The target was an EthD family reductase from a Planctomycetota bacterium, and the sequence used may represent one domain of the protein. The site was a largely nonpolar surface formed by a helical stretch, neighbouring strands and a short loop. The binder was a helical miniprotein of 77 residues.

Target sequence: MFRLTAVYPAADGAKFDWDYYTTKHFDLVREACGPHGLVAAGAVQCVPGPDGSSPPYVAVANIDFESAEKFAAAFPVAAPILMGDIPNFTTIQPIITVGPVHS

Starting binder sequence: EDEFMEILENAPKALQFMKDNGYDRSVYDVFRVFLEIIEEKLRDNEASEEVWELFRELKREFEEDEKELFGDEAEEQ

Modelled complex:
Amino acid sequence: MFRLTAVYPAADGAKFDWDYYTTKHFDLVREACGPHGLVAAGAVQCVPGPDGSSPPYVAVANIDFESAEKFAAAFPVAAPILMGDIPNFTTIQPIITVGPVHS
Amino acid sequence: EDEFMEILENAPKALQFMKDNGYDRSVYDVFRVFLEIIEEKLRDNEASEEVWELFRELKREFEEDEKELFGDEAEEQ
Repeated sequence: MFRLTAVYPAADGAKFDWDYYTTKHFDLVREACGPHGLVAAGAVQCVPGPDGSSPPYVAVANIDFESAEKFAAAFPVAAPILMGDIPNFTTIQPIITVGPVHS
Repeated sequence: EDEFMEILENAPKALQFMKDNGYDRSVYDVFRVFLEIIEEKLRDNEASEEVWELFRELKREFEEDEKELFGDEAEEQ
């Protein structure tokens, strides 16, 4: 299994539209990646600490593909679509990483 | 073969999109991983010279963009 992880660092005054993200954006994820061995797509809404402090990240998303080859087939089509949609739900620029999943 | 052609025809558009929108090194590192995966698949599947030419052009464009954006820091880590 091969995973793309997108991490949205917390920033003062930054907005994150969870309704859009969990509906429209993930619809685009499934549409663009689904033909290419998509296994799972989801995100963690990071909660404040016990003292009410902001988490270091507001969101962490994982998009899982059956294999590196499936990820590579999806990437050139999916990347412009999904990255271009980001301004519709947040001003935060994600940090993106990929790799094999060990479990 | 037709899957590789589609991938390599779309990849320059993704690269241009990245350059136009000013994404950071993490996005470019992911593009490099994509190139490495594709190169291995092209080799393993004995791809035609037409496909290899598209790949080499894409890789050249990527390396030029990476150098232009990050300079001598491109090989950091």

All structures were computed, and every statement about binding rested on a prediction for the modelled interface, with nothing measured.

In the starting model, binder helix 1 (I7, N10, A14 and F17) ran along the target's helical stretch from A73 to M83. Y23, in the binder loop that followed, lay against target M83 and Q93. Binder helix 2, from S26 to K41, crossed target strand residues I95 to V98 and F2 and also met the helical face around target A72 and F75. At each step, one or more replacements were made in the best binder so far, termed the reference, and the variant was compared with it.

Step 1 introduced K41H, which was predicted to be neutral. Binder K41, on helix 2, had rested against target E69, whereas the shorter histidine only grazed it. A lysine is a natural partner for a glutamate, but this contact at the margin of the site appeared to contribute little. The starting design remained the reference.

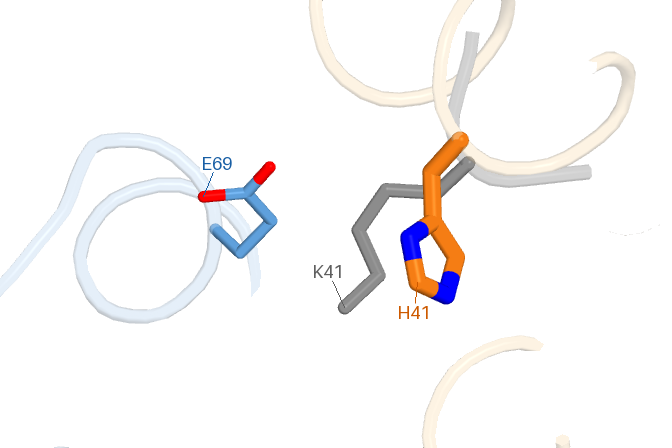
K41H beside target E69, with the old side chain in gray, the new one in orange and target residues in blue. Only one of the repeated predictions is pictured each time, with dashes for its possible hydrogen bonds; the description keeps to bonds found in a majority of the models.

In step 2, Y23F/F31Y/F34Y gave a predicted loss and was not retained. Removing the hydroxyl at binder loop position 23 preserved the contact with target M83 but not that with Q93. On helix 2, the new tyrosines kept the partners of the phenylalanines: target F75 for position 31, and target A72, F75 and P76 for position 34. Binder I7 also lost contact with target A73. Placing hydroxyl groups on a nonpolar surface without a hydrogen-bond partner may have been costly, although the three replacements could not be assessed separately.

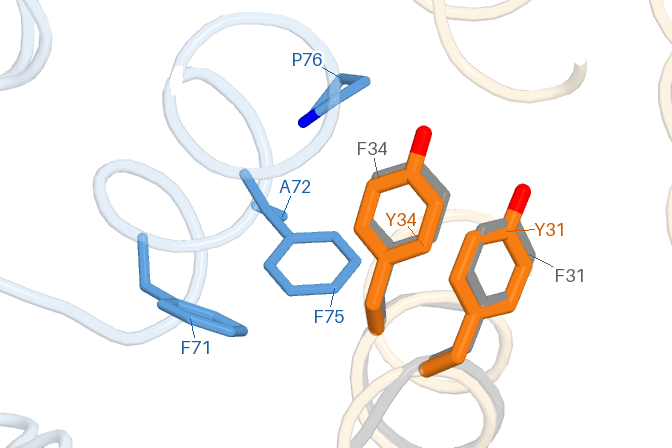
F34Y and F31Y with target F71, A72, F75 and P76.

N10A, in step 3, was expected to leave affinity essentially unchanged. The asparagine on binder helix 1 had lain against target P76 and V77, and alanine reached only P76. Neither the amide nor the contact with V77 therefore seemed necessary, and the reference stayed as it was.

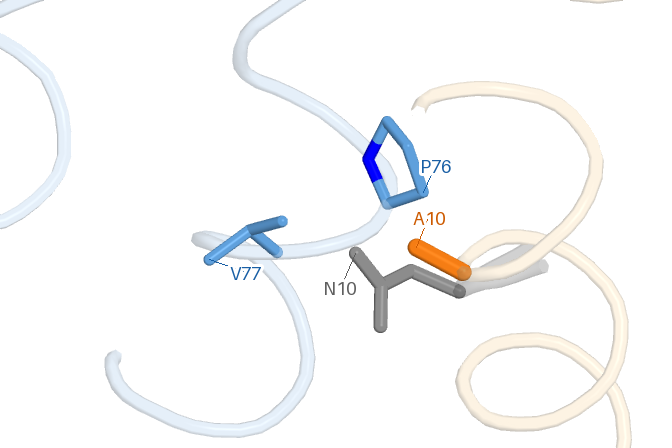
N10A with target P76 and V77.

Step 4 placed N10I at the same position, with no appreciable predicted gain or loss. Isoleucine contacted both target P76 and V77, as asparagine had. A branched hydrocarbon might be thought a better match for proline and valine, but the similar results for three different side chains suggested a peripheral, permissive position. N10 was kept.

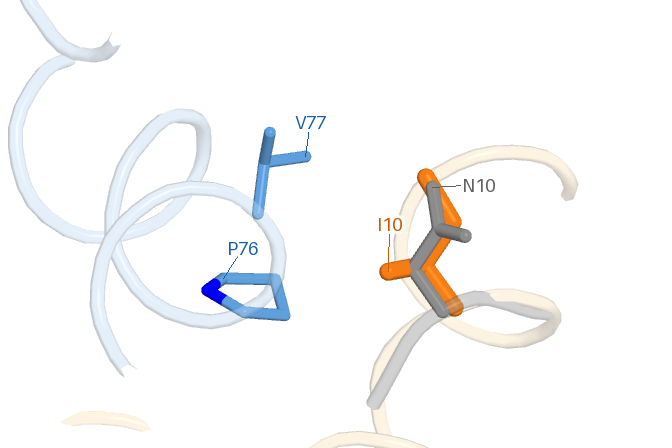
N10I with target P76 and V77.

The replacement in step 5, V33A, was predicted to be neutral. Shortening this side chain on binder helix 2 left it only marginally in contact with strand residue V98 of the target, while binder A11 gained a contact with target P76. Binder V30 also covered V98, which may explain why the smaller residue was tolerated. The reference did not change.

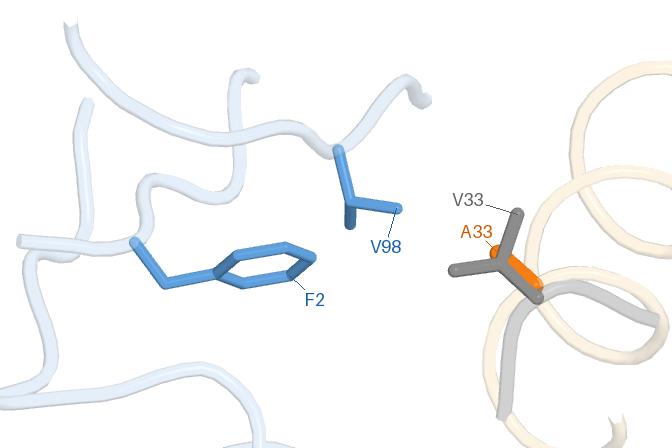
V33A with target F2 and V98.

Step 6 introduced F17P, which was expected to reduce affinity. The phenylalanine on binder helix 1 had covered target P80 and M83, whereas proline touched only P80, and binder A14 lost its contacts with target P76 and P80. Binder M18 came into contact with M83, and the backbone of binder G22 formed a hydrogen bond to target Q93, but these evidently did not compensate. Proline both removes the aromatic surface and lacks the amide hydrogen that a helix needs, so lost packing and local distortion were both plausible causes. The variant was set aside.

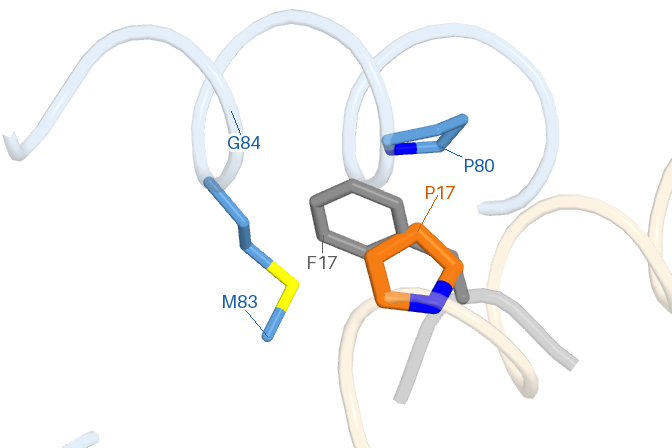
F17P with target P80, M83 and G84.

In step 7, A14L was expected to enhance affinity. Alanine at this position on binder helix 1 had reached only target P76 and P80. Leucine kept both and extended to target F75 and A79, and binder V27 gained a contact with target I96. The longer aliphatic side chain probably filled a nonpolar hollow between turns of the target helix that a methyl group had left vacant. The A14L variant became the reference.

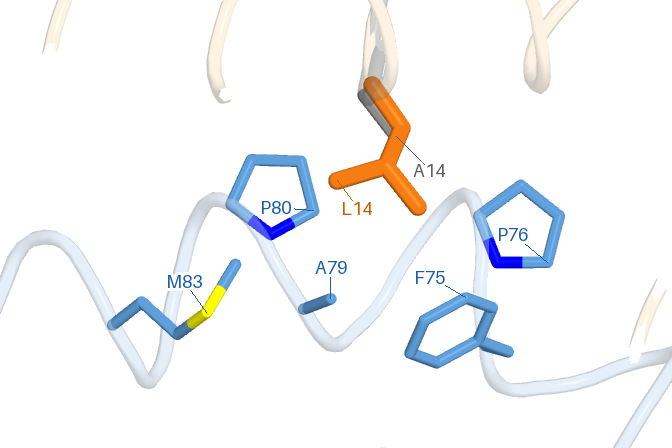
A14L with target F75, P76, A79, P80 and M83.

Step 8 reversed a charge on binder helix 2 through D44K, and the predicted effect was negligible. Neither aspartate nor lysine made a persistent contact with the target, consistent with a position beyond the binding face. The replacement was not adopted.

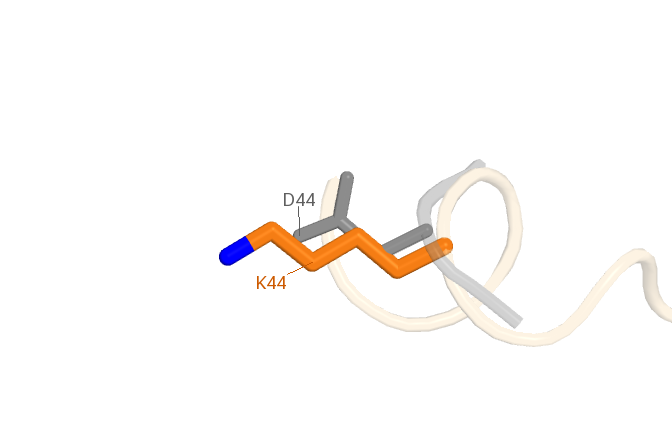
D44K, with no target residue near enough to be drawn.

D24N/E75V/E76N, in step 9, produced a predicted gain. In the binder loop, D24 had only brushed target Q93, P94 and I95. N24 lay against Q93, hydrogen-bonded to it through both its backbone and its side chain, and formed a further hydrogen bond to the backbone of target P94. The amide of asparagine can donate a hydrogen bond to a backbone carbonyl, which a charged aspartate cannot. Binder positions 75 and 76, on helix 4, had no lasting contact with the target before or after. The new bonds made D24N the likeliest contributor, but it was not tested alone, and the overall reduction in negative charge might also have mattered. All three replacements entered the reference.

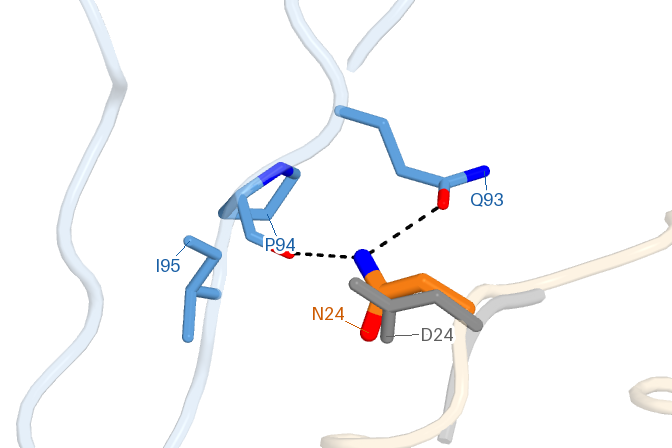
D24N with target Q93, P94 and I95.

In step 10, L14F/F17L/F34I was predicted to be deleterious. On binder helix 1, F14 contacted the same target residues as leucine had, but L17 kept only P80 and no longer reached M83. On helix 2, I34 retained target A72 and F75 and exchanged P76 for F71. The changes spread to the binder loop, where Y23 lost contact with target Q93 and N24 lost its hydrogen bonds to that residue. New contacts formed between binder I7 and target A72 and between binder V30 and target F71, along with a salt bridge from binder E3 to target K70. Redistributing bulk among these central positions may have shifted the binder at the expense of its loop. The reference was retained.

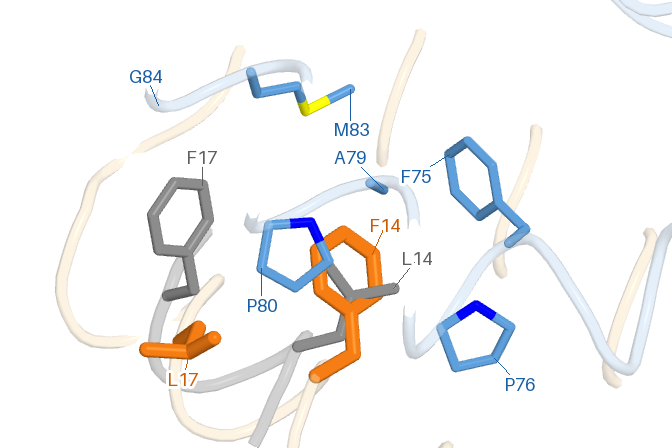
L14F and F17L with target F75, P76, A79, P80, M83 and G84.

Step 11 combined A11R/S26N/I37L and resulted in a large predicted loss. The variant could not be placed reliably on the target, so only the former contacts could be interpreted. Binder A11, on helix 1, had lain just within reach of target P76, where a long, charged arginine might fit poorly. On helix 2, S26 had sat against target I95 and I96 and hydrogen-bonded to the I96 backbone, a close approach that may require a small side chain. Binder I37 had been nested among target F2, A68, F71 and A72, where the different branching of leucine could matter. Any of the three might have been responsible, and none was carried forward.

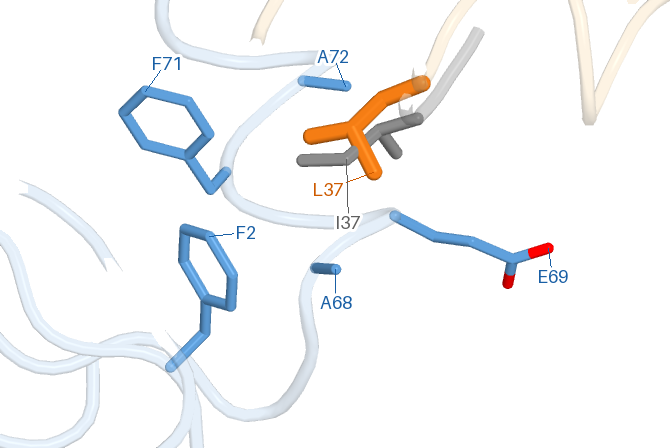
I37L with target F2, A68, E69, F71 and A72.

The variant in step 12, N10I/F17Y/F34V, was expected to reduce affinity. Binder N10, which in this reference touched only target V77, gave way to an isoleucine that reached P76 as well. Binder Y17 stayed on target P80 and hydrogen-bonded to the backbone of P80 and G84, but left M83. Binder V34, like isoleucine before it, traded target P76 for F71, which binder V30 also came to touch. Elsewhere, binder Y23, F31 and I37 lost their contacts with target Q93, F75 and F71, respectively. Because N10I alone had been predicted to be neutral in the starting design, positions 17 and 34 were the more probable causes. The added hydrogen bonds apparently did not make up for the lost nonpolar packing, and the reference stood.

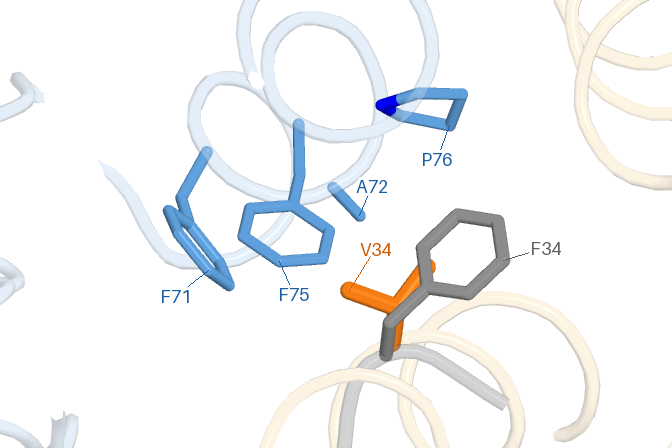
F34V with target F71, A72, F75 and P76.

For E46N in step 13, the prediction was neutral. This binder loop position made no stable contact with the target as either glutamate or asparagine, and removing its charge brought no evident benefit. E46 was kept.

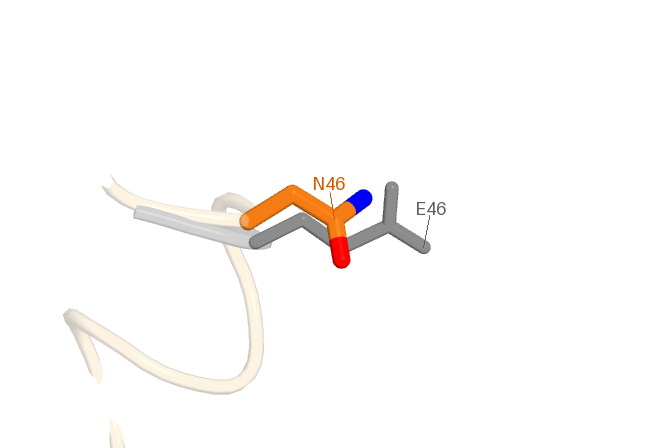
E46N, with no target residue near enough to be drawn.

In step 14, I7M/L14F/V30I was predicted to be strongly deleterious. Each new side chain was longer or bulkier than the old. On binder helix 1, M7 added target A72 and P76 to the existing contact with A73, while F14 moved off target P76 and onto M83. On helix 2, I30 added target F71 to the valine's contacts with F75, I96, T97 and V98. Meanwhile, binder Y23 lost target Q93, binder V27 lost target I96, and binder I37 lost target F2. Extra bulk in a closely fitted interface may have levered the binder away from the strands and loop. L14F had now appeared in two variants with predicted losses, but never on its own. This variant was also discarded.

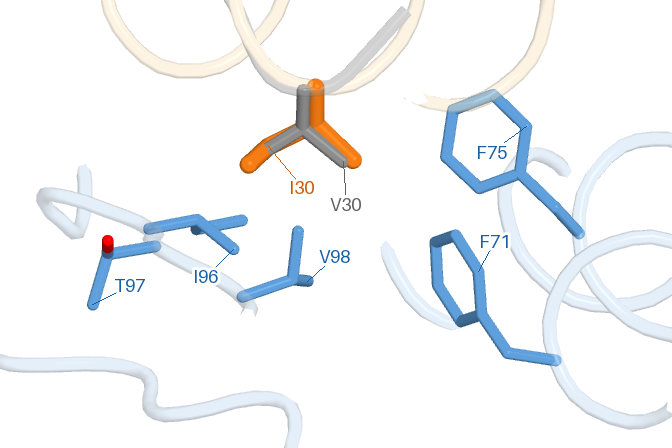
V30I with target F71, F75, I96, T97 and V98.

A single replacement on binder helix 2, I38W, gave a predicted loss in step 15. Isoleucine had rested on target A72, whereas tryptophan made no sustained contact with the target, and binder V30 gained a contact with target F71. The indole was probably too large for the space over A72, so that a bigger hydrophobic residue yielded less packing. I38 remained in the reference.

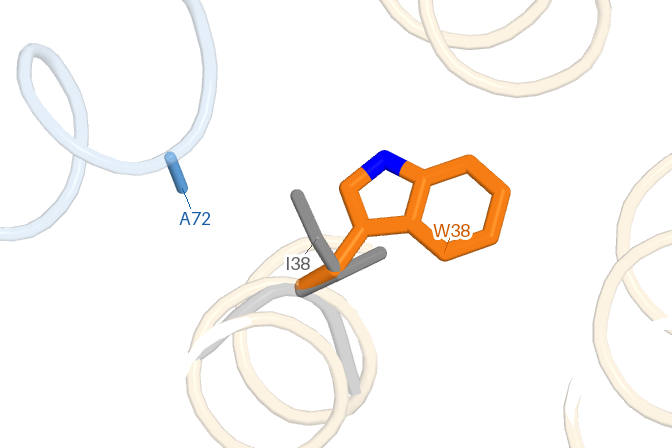
I38W with target A72.

Step 16 introduced E1S at the binder's N-terminus, and it was predicted to be beneficial. Neither residue made a persistent contact with the target, so the contacts did not explain the result. An indirect effect on charge or on the start of helix 1 was possible but unproven. This variant became the reference.

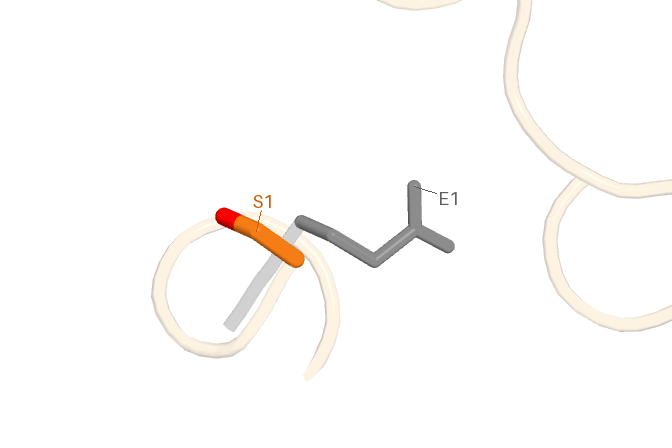
E1S, with no target residue near enough to be drawn.

With L42M in step 17, predicted affinity stayed about the same. Position 42 on binder helix 2 did not engage the target with either side chain. A salt bridge present in the reference between binder K41 and target E69 was lost, and the backbone of binder G22 gained a hydrogen bond to target Q93. Either these changes offset each other or both were minor, and L42 was kept.

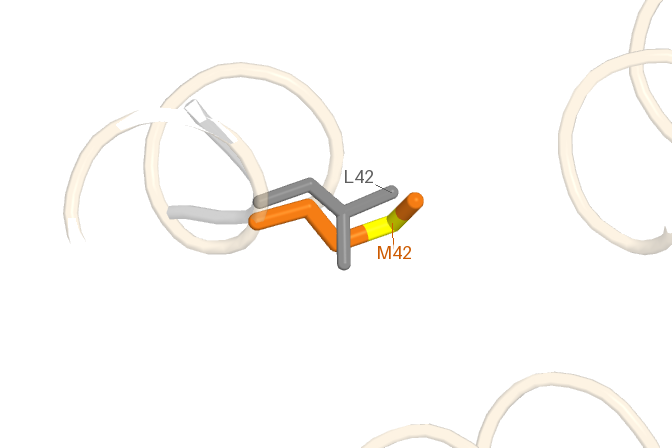
L42M, with no target residue near enough to be drawn.

Y23M, in step 18, was predicted to be neutral. Methionine in the binder loop preserved the contact with target M83 but not that with Q93, and binder F17 gained a contact with target G84. A flexible nonpolar side chain thus appeared sufficient here. The result also suggested that the lost contact between position 23 and Q93 had not, by itself, caused the earlier predicted losses. The reference kept Y23.

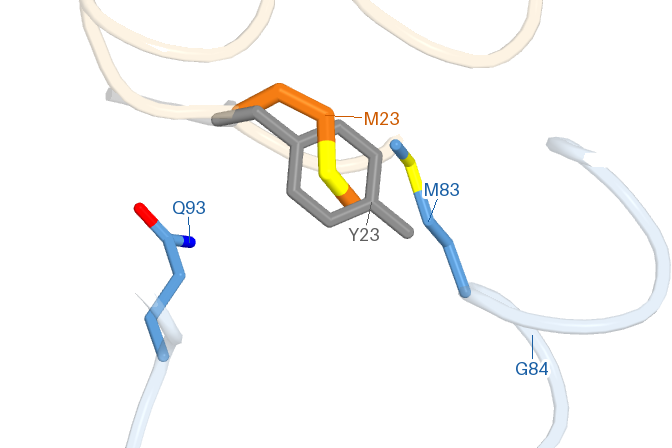
Y23M with target M83, G84 and Q93.

Step 19 revisited N10A in the current reference and yielded neither a predicted gain nor a predicted loss. Binder N10 had touched target V77, and alanine touched target P76 instead. Position 10 therefore appeared just as permissive with leucine at binder position 14 as it had been before. The replacement was not adopted.

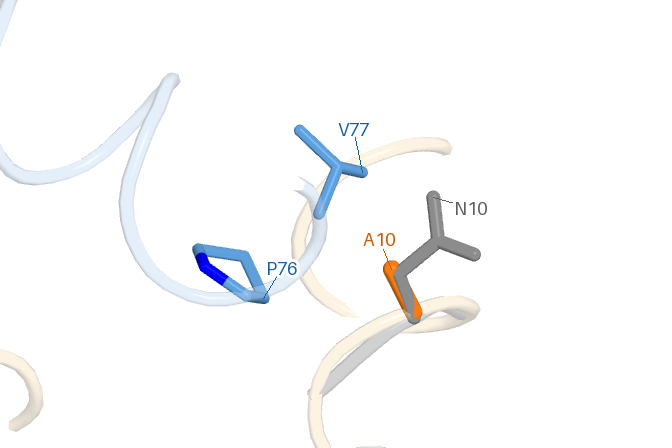
N10A with target P76 and V77.

The best design overall was the reference established in step 16, which carried E1S/A14L/D24N/E75V/E76N. It showed a large predicted gain over the starting design, and its interface was modelled with confidence.

Final binder sequence: SDEFMEILENAPKLLQFMKDNGYNRSVYDVFRVFLEIIEEKLRDNEASEEVWELFRELKREFEEDEKELFGDEAVNQ

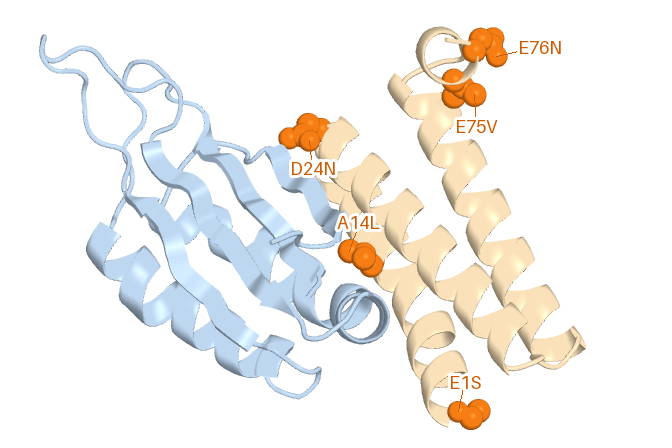
The final complex, with the target in pale blue, the binder in pale orange and the side chains that differ from the starting design as orange spheres.

Taken together, the predictions favored a closely fitted nonpolar face with hydrogen bonds along one edge. On binder helix 1, they favored leucine over alanine at position 14, against target F75, P76, A79 and P80, and phenylalanine at position 17, across target P80 and M83. On binder helix 2, the favored arrangement had V30 bridging target F75 and the I96 to V98 strand, F31 on target F75, F34 over target A72, F75 and P76, I37 among target F2, A68, F71 and A72, and I38 on target A72. At the polar edge, binder N24 bonded to target Q93 and the P94 backbone, and binder S26 to the target I96 backbone. Support for binder positions 24, 26, 30, 31, 34 and 37 came only from their contacts and from combined replacements.

Binder positions 10, 23, 33 and 41 tolerated the single replacements tried, as did the more distant positions 42, 44 and 46, while the predicted benefit of serine at position 1 remained unexplained. The predictions argued most directly against proline at binder position 17 and tryptophan at position 38. Less directly, they disfavored added bulk at positions 14 and 30 of the leucine-containing design, hydroxyl groups on the central phenylalanines, smaller residues at positions 17 and 34, and the combination A11R/S26N/I37L. Additional contacts were associated with a predicted gain only when the surrounding packing and hydrogen bonds were preserved.